# Mutating a nanobody against TcaR

The target is the teicoplanin resistance operon transcriptional regulator TcaR from Ferroglobus, possibly a single domain of it: MFIIIQHPFKFLQTVNKFTMEKLKKLMKPSNIKILFLLESGEKRWSELEKSLNKKQVSESLKELIDLRLVRAEERTRGLKTYKVYSLTKKGKALVKELKTILKILEDE

The starting nanobody, numbered sequentially like the target: QVQLVESGGGLVQAGGSLRLSCAASERDFDLYTMGWFRQAPGKEREFVAAIRSSGRRTDYADSVKGRFTISRDNNKNTISLQMNSLKPEDTAVYYCAALYPVFTTGNEHDYTHWGQGTQVTVSS

A model of the two together, with the target as the first chain:
């Protein structure tokens, strides 16, 4: 009996741990905000800083790029190069599902 | 791709009333918190009012509480701002804007879609 309890408990912890860590990162408020800010199109760092502080933008972009939900690309205007951030195809699909979740949760 | 179009601005005498409307061209209108901002000449754009998607929760700037009422019609994809007891300091260009519900209502930079604005002029 103890072995059976230990085995199912150990199995559940192993199967869910990787996915649960991704969900924890995704559900951070700053990560969610950046995903929705990018839904309307690519943005520069300075545009994201209008909504979030520098630390939040830095940490969230790193995490969202690691999750492959956001990508950084370089643009050139004249002689200047600058970075823009945008949703990947995976990021766009995730935002679509997040919209559905928010509709379910709207003003209860 | 939300397009927002304001209407109903104009010239009115102090103490008068105006009703602004904002039409949205988005099928997911019922997801958005909707807001009104205003900008007087030489001043920064300021928050006026916001209404959450269900219409049950509203926020107002202190300067307009009791005088202005925001409402929405999710069947027509419109929001309205009833402005009563108007004062010369209410003179501004009024903007309609859309906000995802994960944001608080008071920071203009969190609003992702904006109308072109409609002029309201209140004469003394």
């Amino acid at each position: 009996m103890f072995i059976i309890i230990q085995h199912p408990f150990k199995f559940l912890q192993t199967v869910n741990k990787f996915t649960m860590e991704k969900l924890k990162k995704l559900m951070k408020p700053s990560n969610i905000k950046i995903l929705f800010l990018l839904e309307s199109g690519e943005k520069r760092w300075s545009e994201l800083e209008k909504s979030l502080n520098k630390k939040q933008v830095s940490e969230s972009l790193k995490e969202l790029i690691d999750l492959r939900l956001v990508r950084a690309e370089e643009r050139t205007r004249g002689l200047k190069t600058y970075k823009v951030y945008s949703l990947t195809k995976k990021g766009k699909a995730l935002v679509k599902e997040l919209k559905t979740i928010l509709k379910i949760l709207e003003d209860e | 791709q939300v397009q927002l179009v304001e209407s109903g601005g104009g010239l009115v005498q102090a103490g008068g009333s105006l009703r602004l409307s904002c039409a949205a061209s988005e099928r997911d209108f019922d997801l958005y918190t909707m807001g009104w901002f205003r900008q007087a000449p030489g001043k920064e754009r300021e928050f006026v009012a916001a209404i959450r998607s269900s219409g049950r929760r509203t926020d107002y700037a202190d300067s307009v509480k009791g005088r202005f009422t925001i409402s929405r019609d999710n069947n027509k994809n419109t929001i309205s701002l009833q402005m009563n007891s108007l004062k010369p300091e209410d003179t501004a260009v009024y903007y309609c804007a859309a906000l995802y519900p994960v944001f608080t209502t008071g920071n203009e930079h969190d609003y992702t879609h904006w109308g072109q604005g409609t002029q309201v002029t209140v004469s003394s």

All structures and binding effects here are computational predictions rather than laboratory measurements.

## S to N at position 53, Y to F at position 100

When introduced into this binder, these mutations impair predicted binding. In CDR2, S53 hydrogen-bonds to target E106. In CDR3, Y100 rests against target F36 and K99 and hydrogen-bonds to target E39. Phenylalanine lacks the hydroxyl for that bond, but the candidate has no reliable pose, so neither mutation can be singled out. The starting design remains the incumbent.

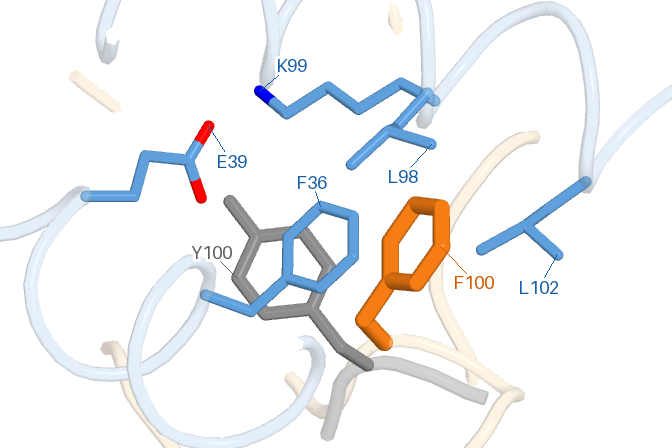
Y to F at position 100 near target F36, E39 and K99, with the old side chain gray, the new one orange and target residues blue. These views use one predicted model apiece and draw its polar contacts as dashes; the text counts only contacts that most of the models share.

## D to R at position 28, D to L at position 30

In silico, this candidate's affinity declines steeply relative to the incumbent. In CDR1, D30 forms a salt bridge with target K103, while D28 grazes target K99 and K103. Removing both acids and adding a positive charge probably suits these lysines poorly, though no dependable pose emerges. Both mutations are dropped.

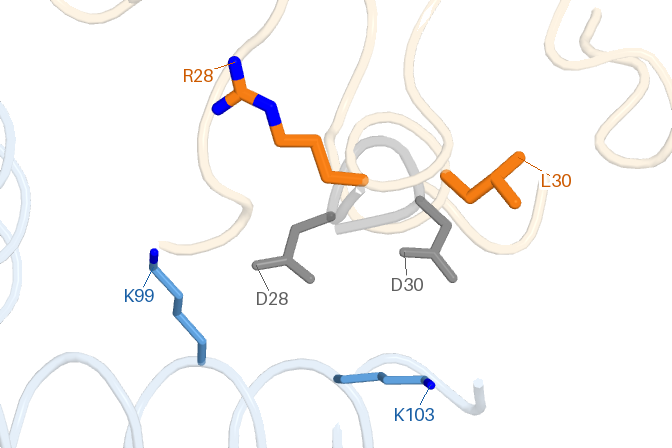
D to R at position 28 and D to L at position 30, with target K99 and K103.

## S to K at position 54

The computed call on this mutation: better. S54 in CDR2 has no lasting target contact, whereas the longer lysine reaches target E108 and lies against it. A positive side chain plausibly suits the target's acidic tail, E106 to E108, even without a salt bridge. This candidate becomes the incumbent.

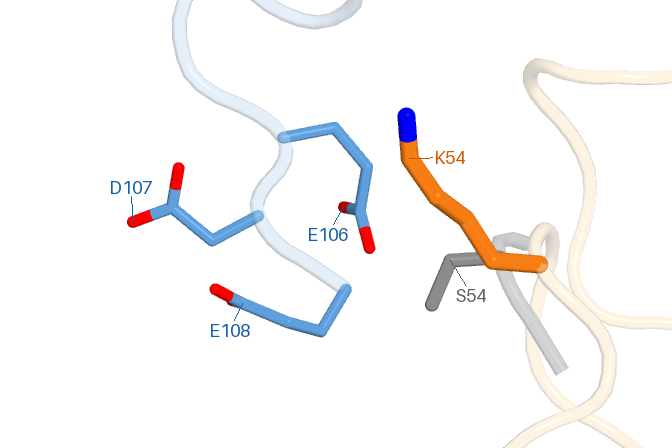
S to K at position 54, with target E106, D107 and E108.

## L to F at position 31, K to S at position 54

If these mutations are introduced, binding is expected to weaken. L31 in CDR1 nestles against target K99, L102 and K103; the rigid phenylalanine keeps only the first two. Serine at 54 trades the contact with target E108 for a backbone hydrogen bond to target E106, and binder P101 loses target L102. Undoing the helpful lysine may explain some or all of the decline. The incumbent stays.

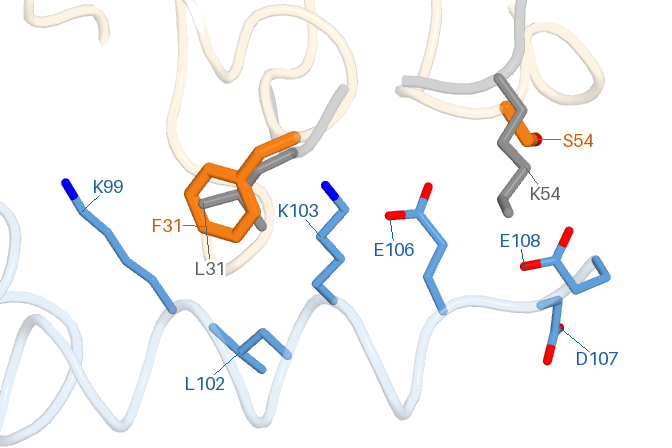
L to F at position 31 and K to S at position 54, with target K99, L102, K103 and E106 to E108.

## D to N at position 30, V to L at position 102

This candidate, modelled against the target, shows a loss in affinity. Neutral N30 gives up the salt bridge and only brushes target K103. V102 in CDR3 fits against target I32, F36 and L102, but leucine, though larger, loses F36, suggesting that shape matters on this hydrophobic patch. Binder D110 gains a salt bridge with target K33, while binder Y100 loses a hydrogen bond to target K99. Neither mutation is kept.

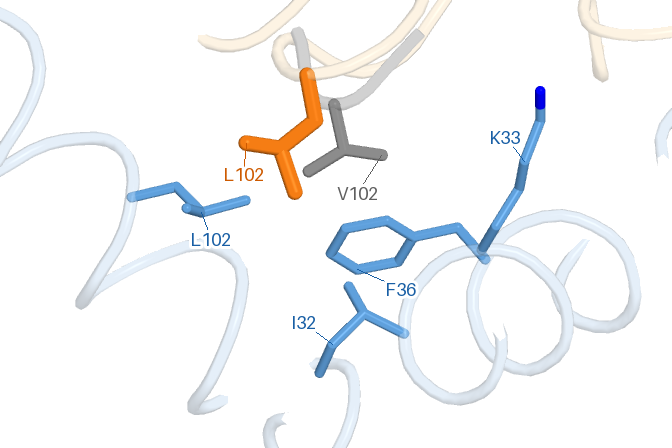
V to L at position 102, with target I32, K33, F36 and L102.

## R to D at position 56, H to Q at position 109

In this binder, the pair severely impairs predicted binding. R56 in CDR2 lightly touches target E108, which an aspartate might repel. H109 in CDR3 leans on target K50 and makes a backbone hydrogen bond to target S51; glutamine removes its ring. Without a trustworthy pose, both explanations remain guesses. The incumbent is unchanged.

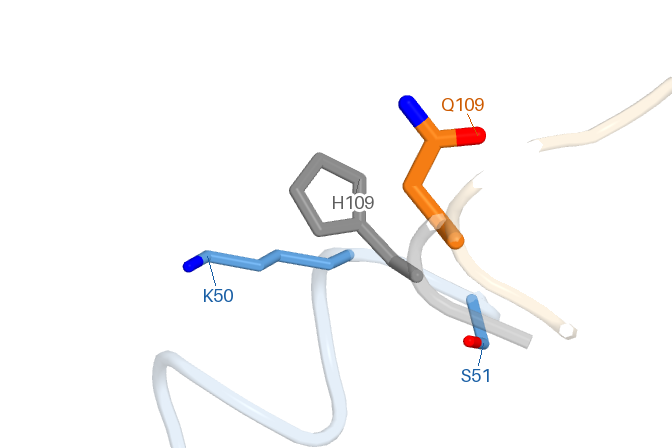
H to Q at position 109, with target K50 and S51.

## S to R at position 53, R to I at position 57, H to R at position 113

In silico, affinity improves over the incumbent. S53 hardly reaches target E106 in the incumbent, but arginine lies along it and hydrogen-bonds to the backbone of target L102, K103 and E106. Position 57, previously without steady contact, now sets isoleucine against target E108, and binder R56 gains a backbone hydrogen bond to that residue.

In CDR3, H113 only skims target E39 and S40, whereas R113 forms a salt bridge with E39. Long, positive side chains seem suited to both acidic sites, although the credit cannot be divided. All three mutations carry forward.

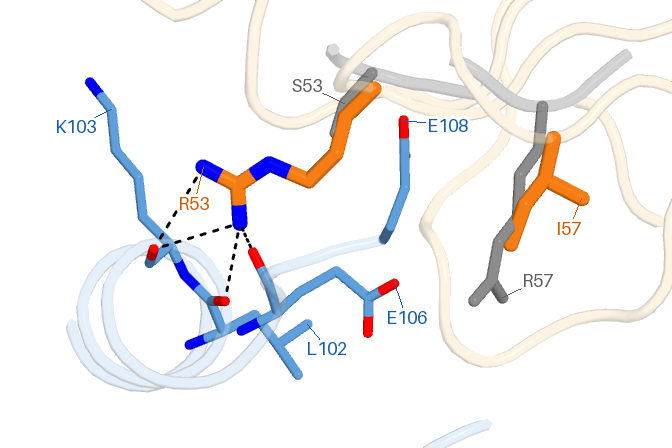
S to R at position 53 and R to I at position 57, with target L102, K103, E106 and E108.

## L to M at position 31, N to L at position 107

The predicted call on this pair: much worse. Methionine replaces the branched leucine seated on target K99, L102 and K103 with a more flexible chain. N107 in CDR3 hydrogen-bonds to the backbone of target K50, which a leucine side chain cannot do. Either change could matter, and the pose is too uncertain to say which. Both are discarded.

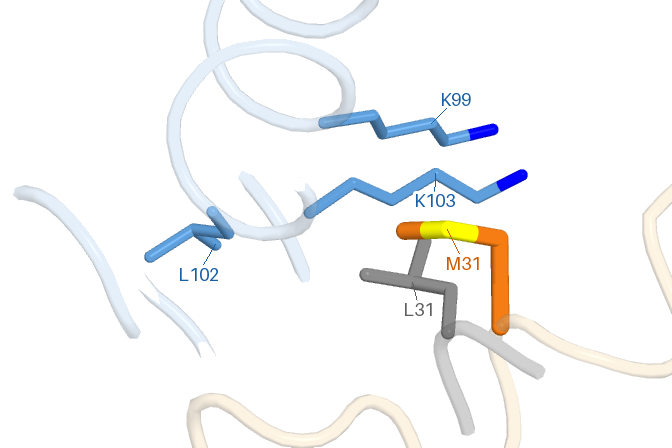
L to M at position 31, with target K99, L102 and K103.

## D to T at position 30, H to F at position 109

With these mutations, binding is expected to improve. By now D30 only grazes target K103, so little is apparently lost when threonine makes no steady contact. F109 keeps histidine's contact with target K50 and restores the backbone hydrogen bond to target S51, absent in the incumbent. A nonpolar ring may sit better along the lysine's hydrocarbon stem, though its effect is not isolated. This candidate is the new incumbent.

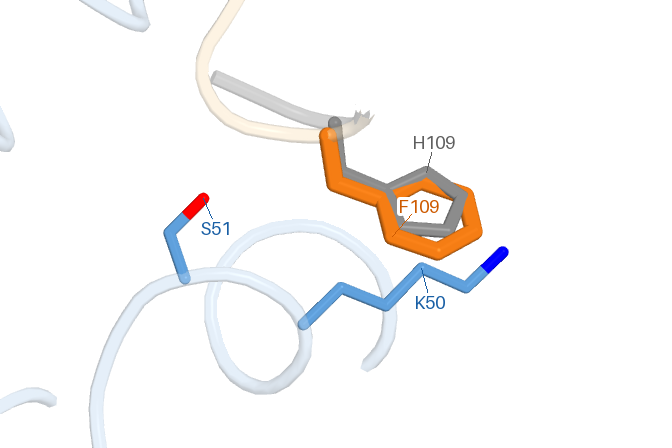
H to F at position 109, with target K50 and S51.

## Y to W at position 100

Modelled against the target, this candidate shows essentially no change in affinity. Tryptophan covers target F36, E39 and K99 as tyrosine does, but loses the hydrogen bonds to E39 and K99. Elsewhere, binder V102 gains target K33 and binder R113 gains target S40, while binder D28 loses its salt bridge with target K103 and binder F103 loses target F36. These shifts may cancel, and tyrosine's hydrogen bonds appear replaceable. Y100 stays.

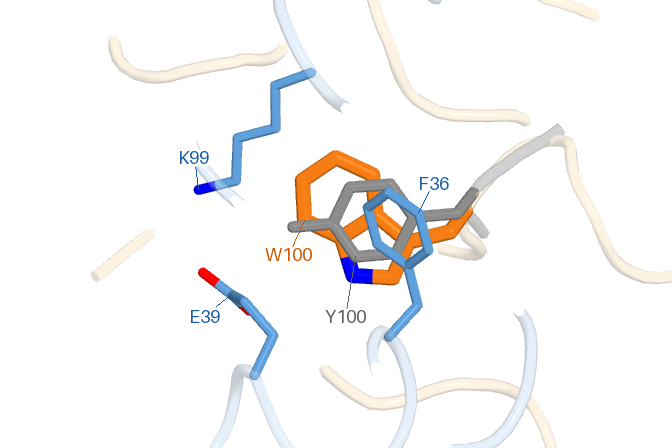
Y to W at position 100, with target F36, E39 and K99.

## F to M at position 109

When introduced alone, methionine sharply impairs predicted binding. It still touches target K50, but the backbone hydrogen bond to target S51 disappears, as does binder T112's contact with target L37. A new salt bridge between binder R53 and target E106 does not compensate. Hydrophobicity alone seems insufficient here; the rigid ring may help position this stretch of CDR3. F109 is retained.

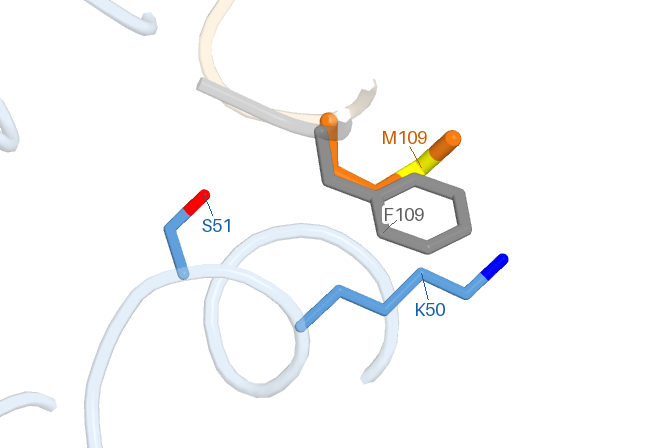
F to M at position 109, with target K50 and S51.

## K to R at position 54, N to D at position 107, F to Y at position 109

In silico, affinity falls far below the incumbent's, and no credible pose is found. Arginine keeps the charge of K54, which contacts target E108, but changes its shape. Aspartate cannot donate N107's hydrogen bond to the backbone of target K50. Tyrosine adds a hydroxyl to the ring beside target K50 and S51. Each looks conservative, and any could be responsible. None is kept.

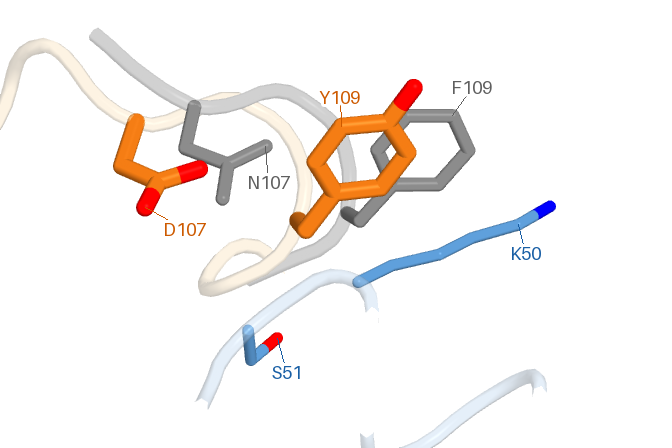
F to Y at position 109 and N to D at position 107, with target K50 and S51.

## D to L at position 28, Y to F at position 100

The computed call here: much worse. In the incumbent, D28 forms a salt bridge with target K103, and Y100 hydrogen-bonds to target E39 and K99. The new side chains can make none of these bonds, and the pose is unresolved. The tryptophan candidate loses the same bonds without penalty, so their loss alone is an incomplete explanation. The incumbent holds.

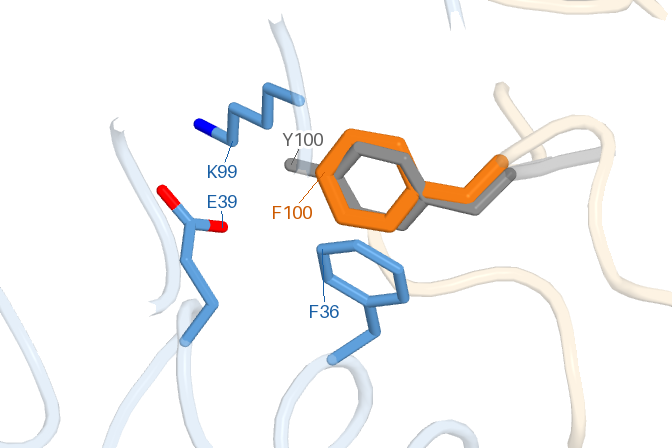
Y to F at position 100, with target F36, E39 and K99.

## R to S at position 52, V to P at position 102

If this pair is introduced, binding is predicted to weaken greatly. R52 in CDR2 rests on target E108, probably beyond serine's reach. Proline constrains the backbone just where V102 meets target I32, F36 and L102. The model offers no firm pose to test either idea, and both mutations are set aside.

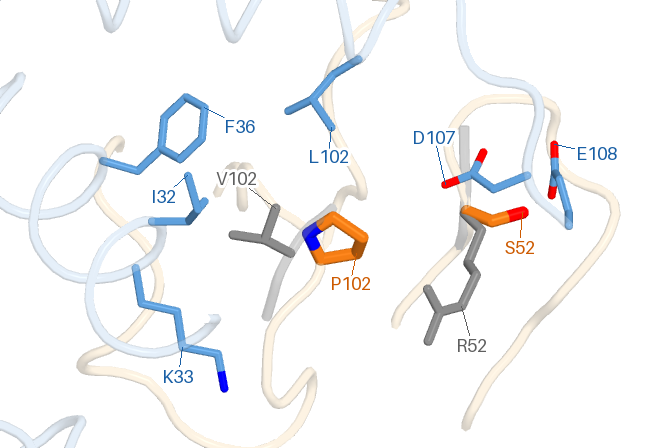
V to P at position 102 and R to S at position 52, laid onto the incumbent's pose, with target I32, F36, L102 and E108.

## R to H at position 52, Y to E at position 100

This candidate shows a large loss in modelled affinity. H52 loses arginine's contact with target E108. E100 still touches target F36 and forms a salt bridge with target K99, but places a negative charge beside target E39, a likely source of repulsion. Binder Y32, R53 and P101 gain contacts, but binder D28 loses its contact with target K103, and R53 and K54 lose hydrogen bonds. The incumbent stays.

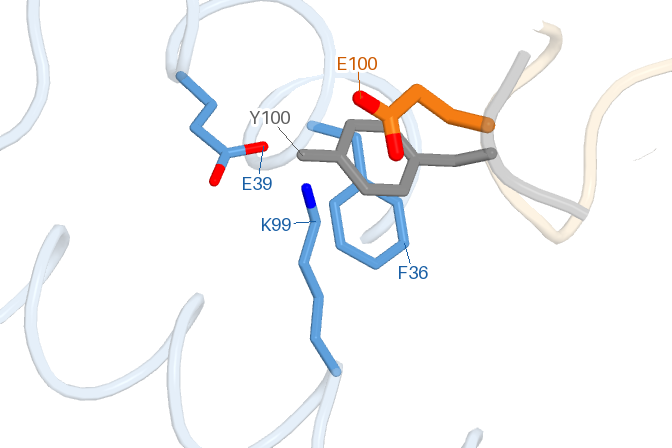
Y to E at position 100, with target F36, E39 and K99.

## T to I at position 33, T to P at position 105

In this binder, these mutations improve predicted binding. Neither position 33 in CDR1 nor position 105 in CDR3 steadily touches the target, before or after. Binder R53 gains a salt bridge with target E106, while binder K54 loses its backbone hydrogen bond to target E108, I57 loses E108 too, and F103 loses target F36. The contacts do not explain the gain; the new residues may steady the loops. Both carry forward.

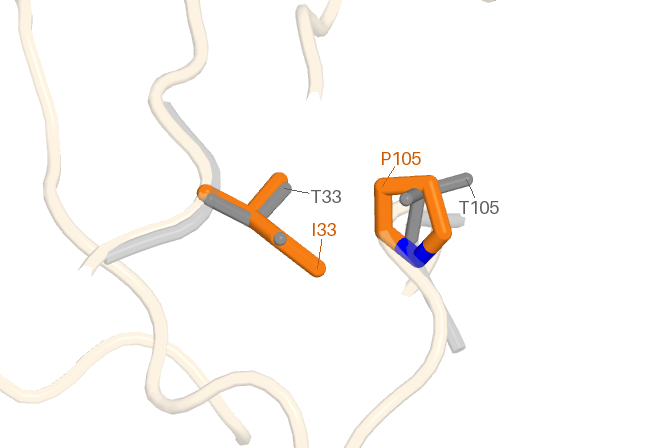
T to I at position 33 and T to P at position 105, with no target residue close enough to draw.

## D to N at position 110

In silico, this candidate's affinity is on par with the incumbent's. Both side chains hydrogen-bond from CDR3 to target S51, suggesting that this contact needs polarity more than charge. Binder F103 regains target F36, while binder R53 loses its salt bridge with target E106. D110 stays.

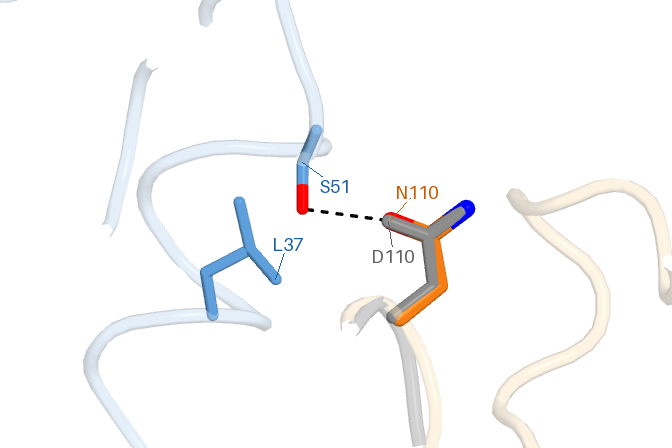
D to N at position 110, with target L37 and S51.

## What the predictions favor

The last incumbent is the overall best, predicted to bind far better than the starting design through a confidently modelled interface. It carries T30, I33, R53, K54, I57, P105, F109 and R113.

Its sequence: QVQLVESGGGLVQAGGSLRLSCAASERDFTLYIMGWFRQAPGKEREFVAAIRRKGRITDYADSVKGRFTISRDNNKNTISLQMNSLKPEDTAVYYCAALYPVFTPGNEFDYTRWGQGTQVTVSS

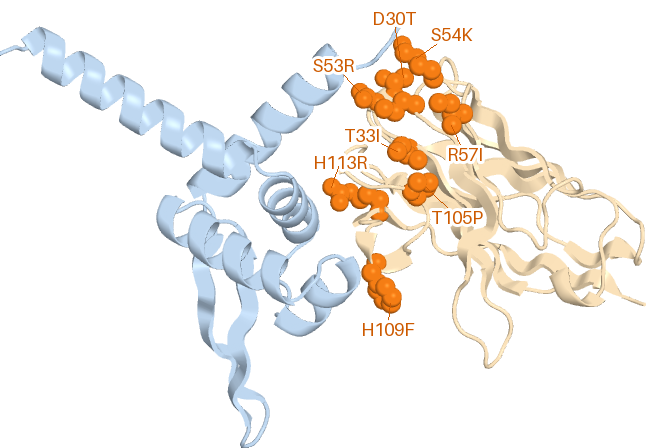
The final complex, with the target pale blue, the binder pale orange and the mutated side chains as orange spheres.

The predictions favor a hydrophobic core over the target's helices. Binder L31 covers target K99, L102 and K103; P101 and compact V102 meet target L102, with V102 also on I32 and F36; and F103 and T112 rest on target L37. Position 100 takes a large aromatic with a hydrogen-bond donor, tyrosine or tryptophan, against target F36, E39 and K99.

Around that core, they favor complementary charge: binder D28 for target K103, R53 and K54 toward the acidic tail, and R113 for target E39. At target K50 and S51, they favor phenylalanine at binder position 109, the hydrogen-bonding N107, and aspartate or asparagine at 110. Away from the interface, I33 and P105 help as a pair.

The clearest thing to avoid is methionine at 109. Evidence from combined mutations also cautions against acids at 56 or 100, phenylalanine at 100, and replacing D28, L31, R52, V102 or N107.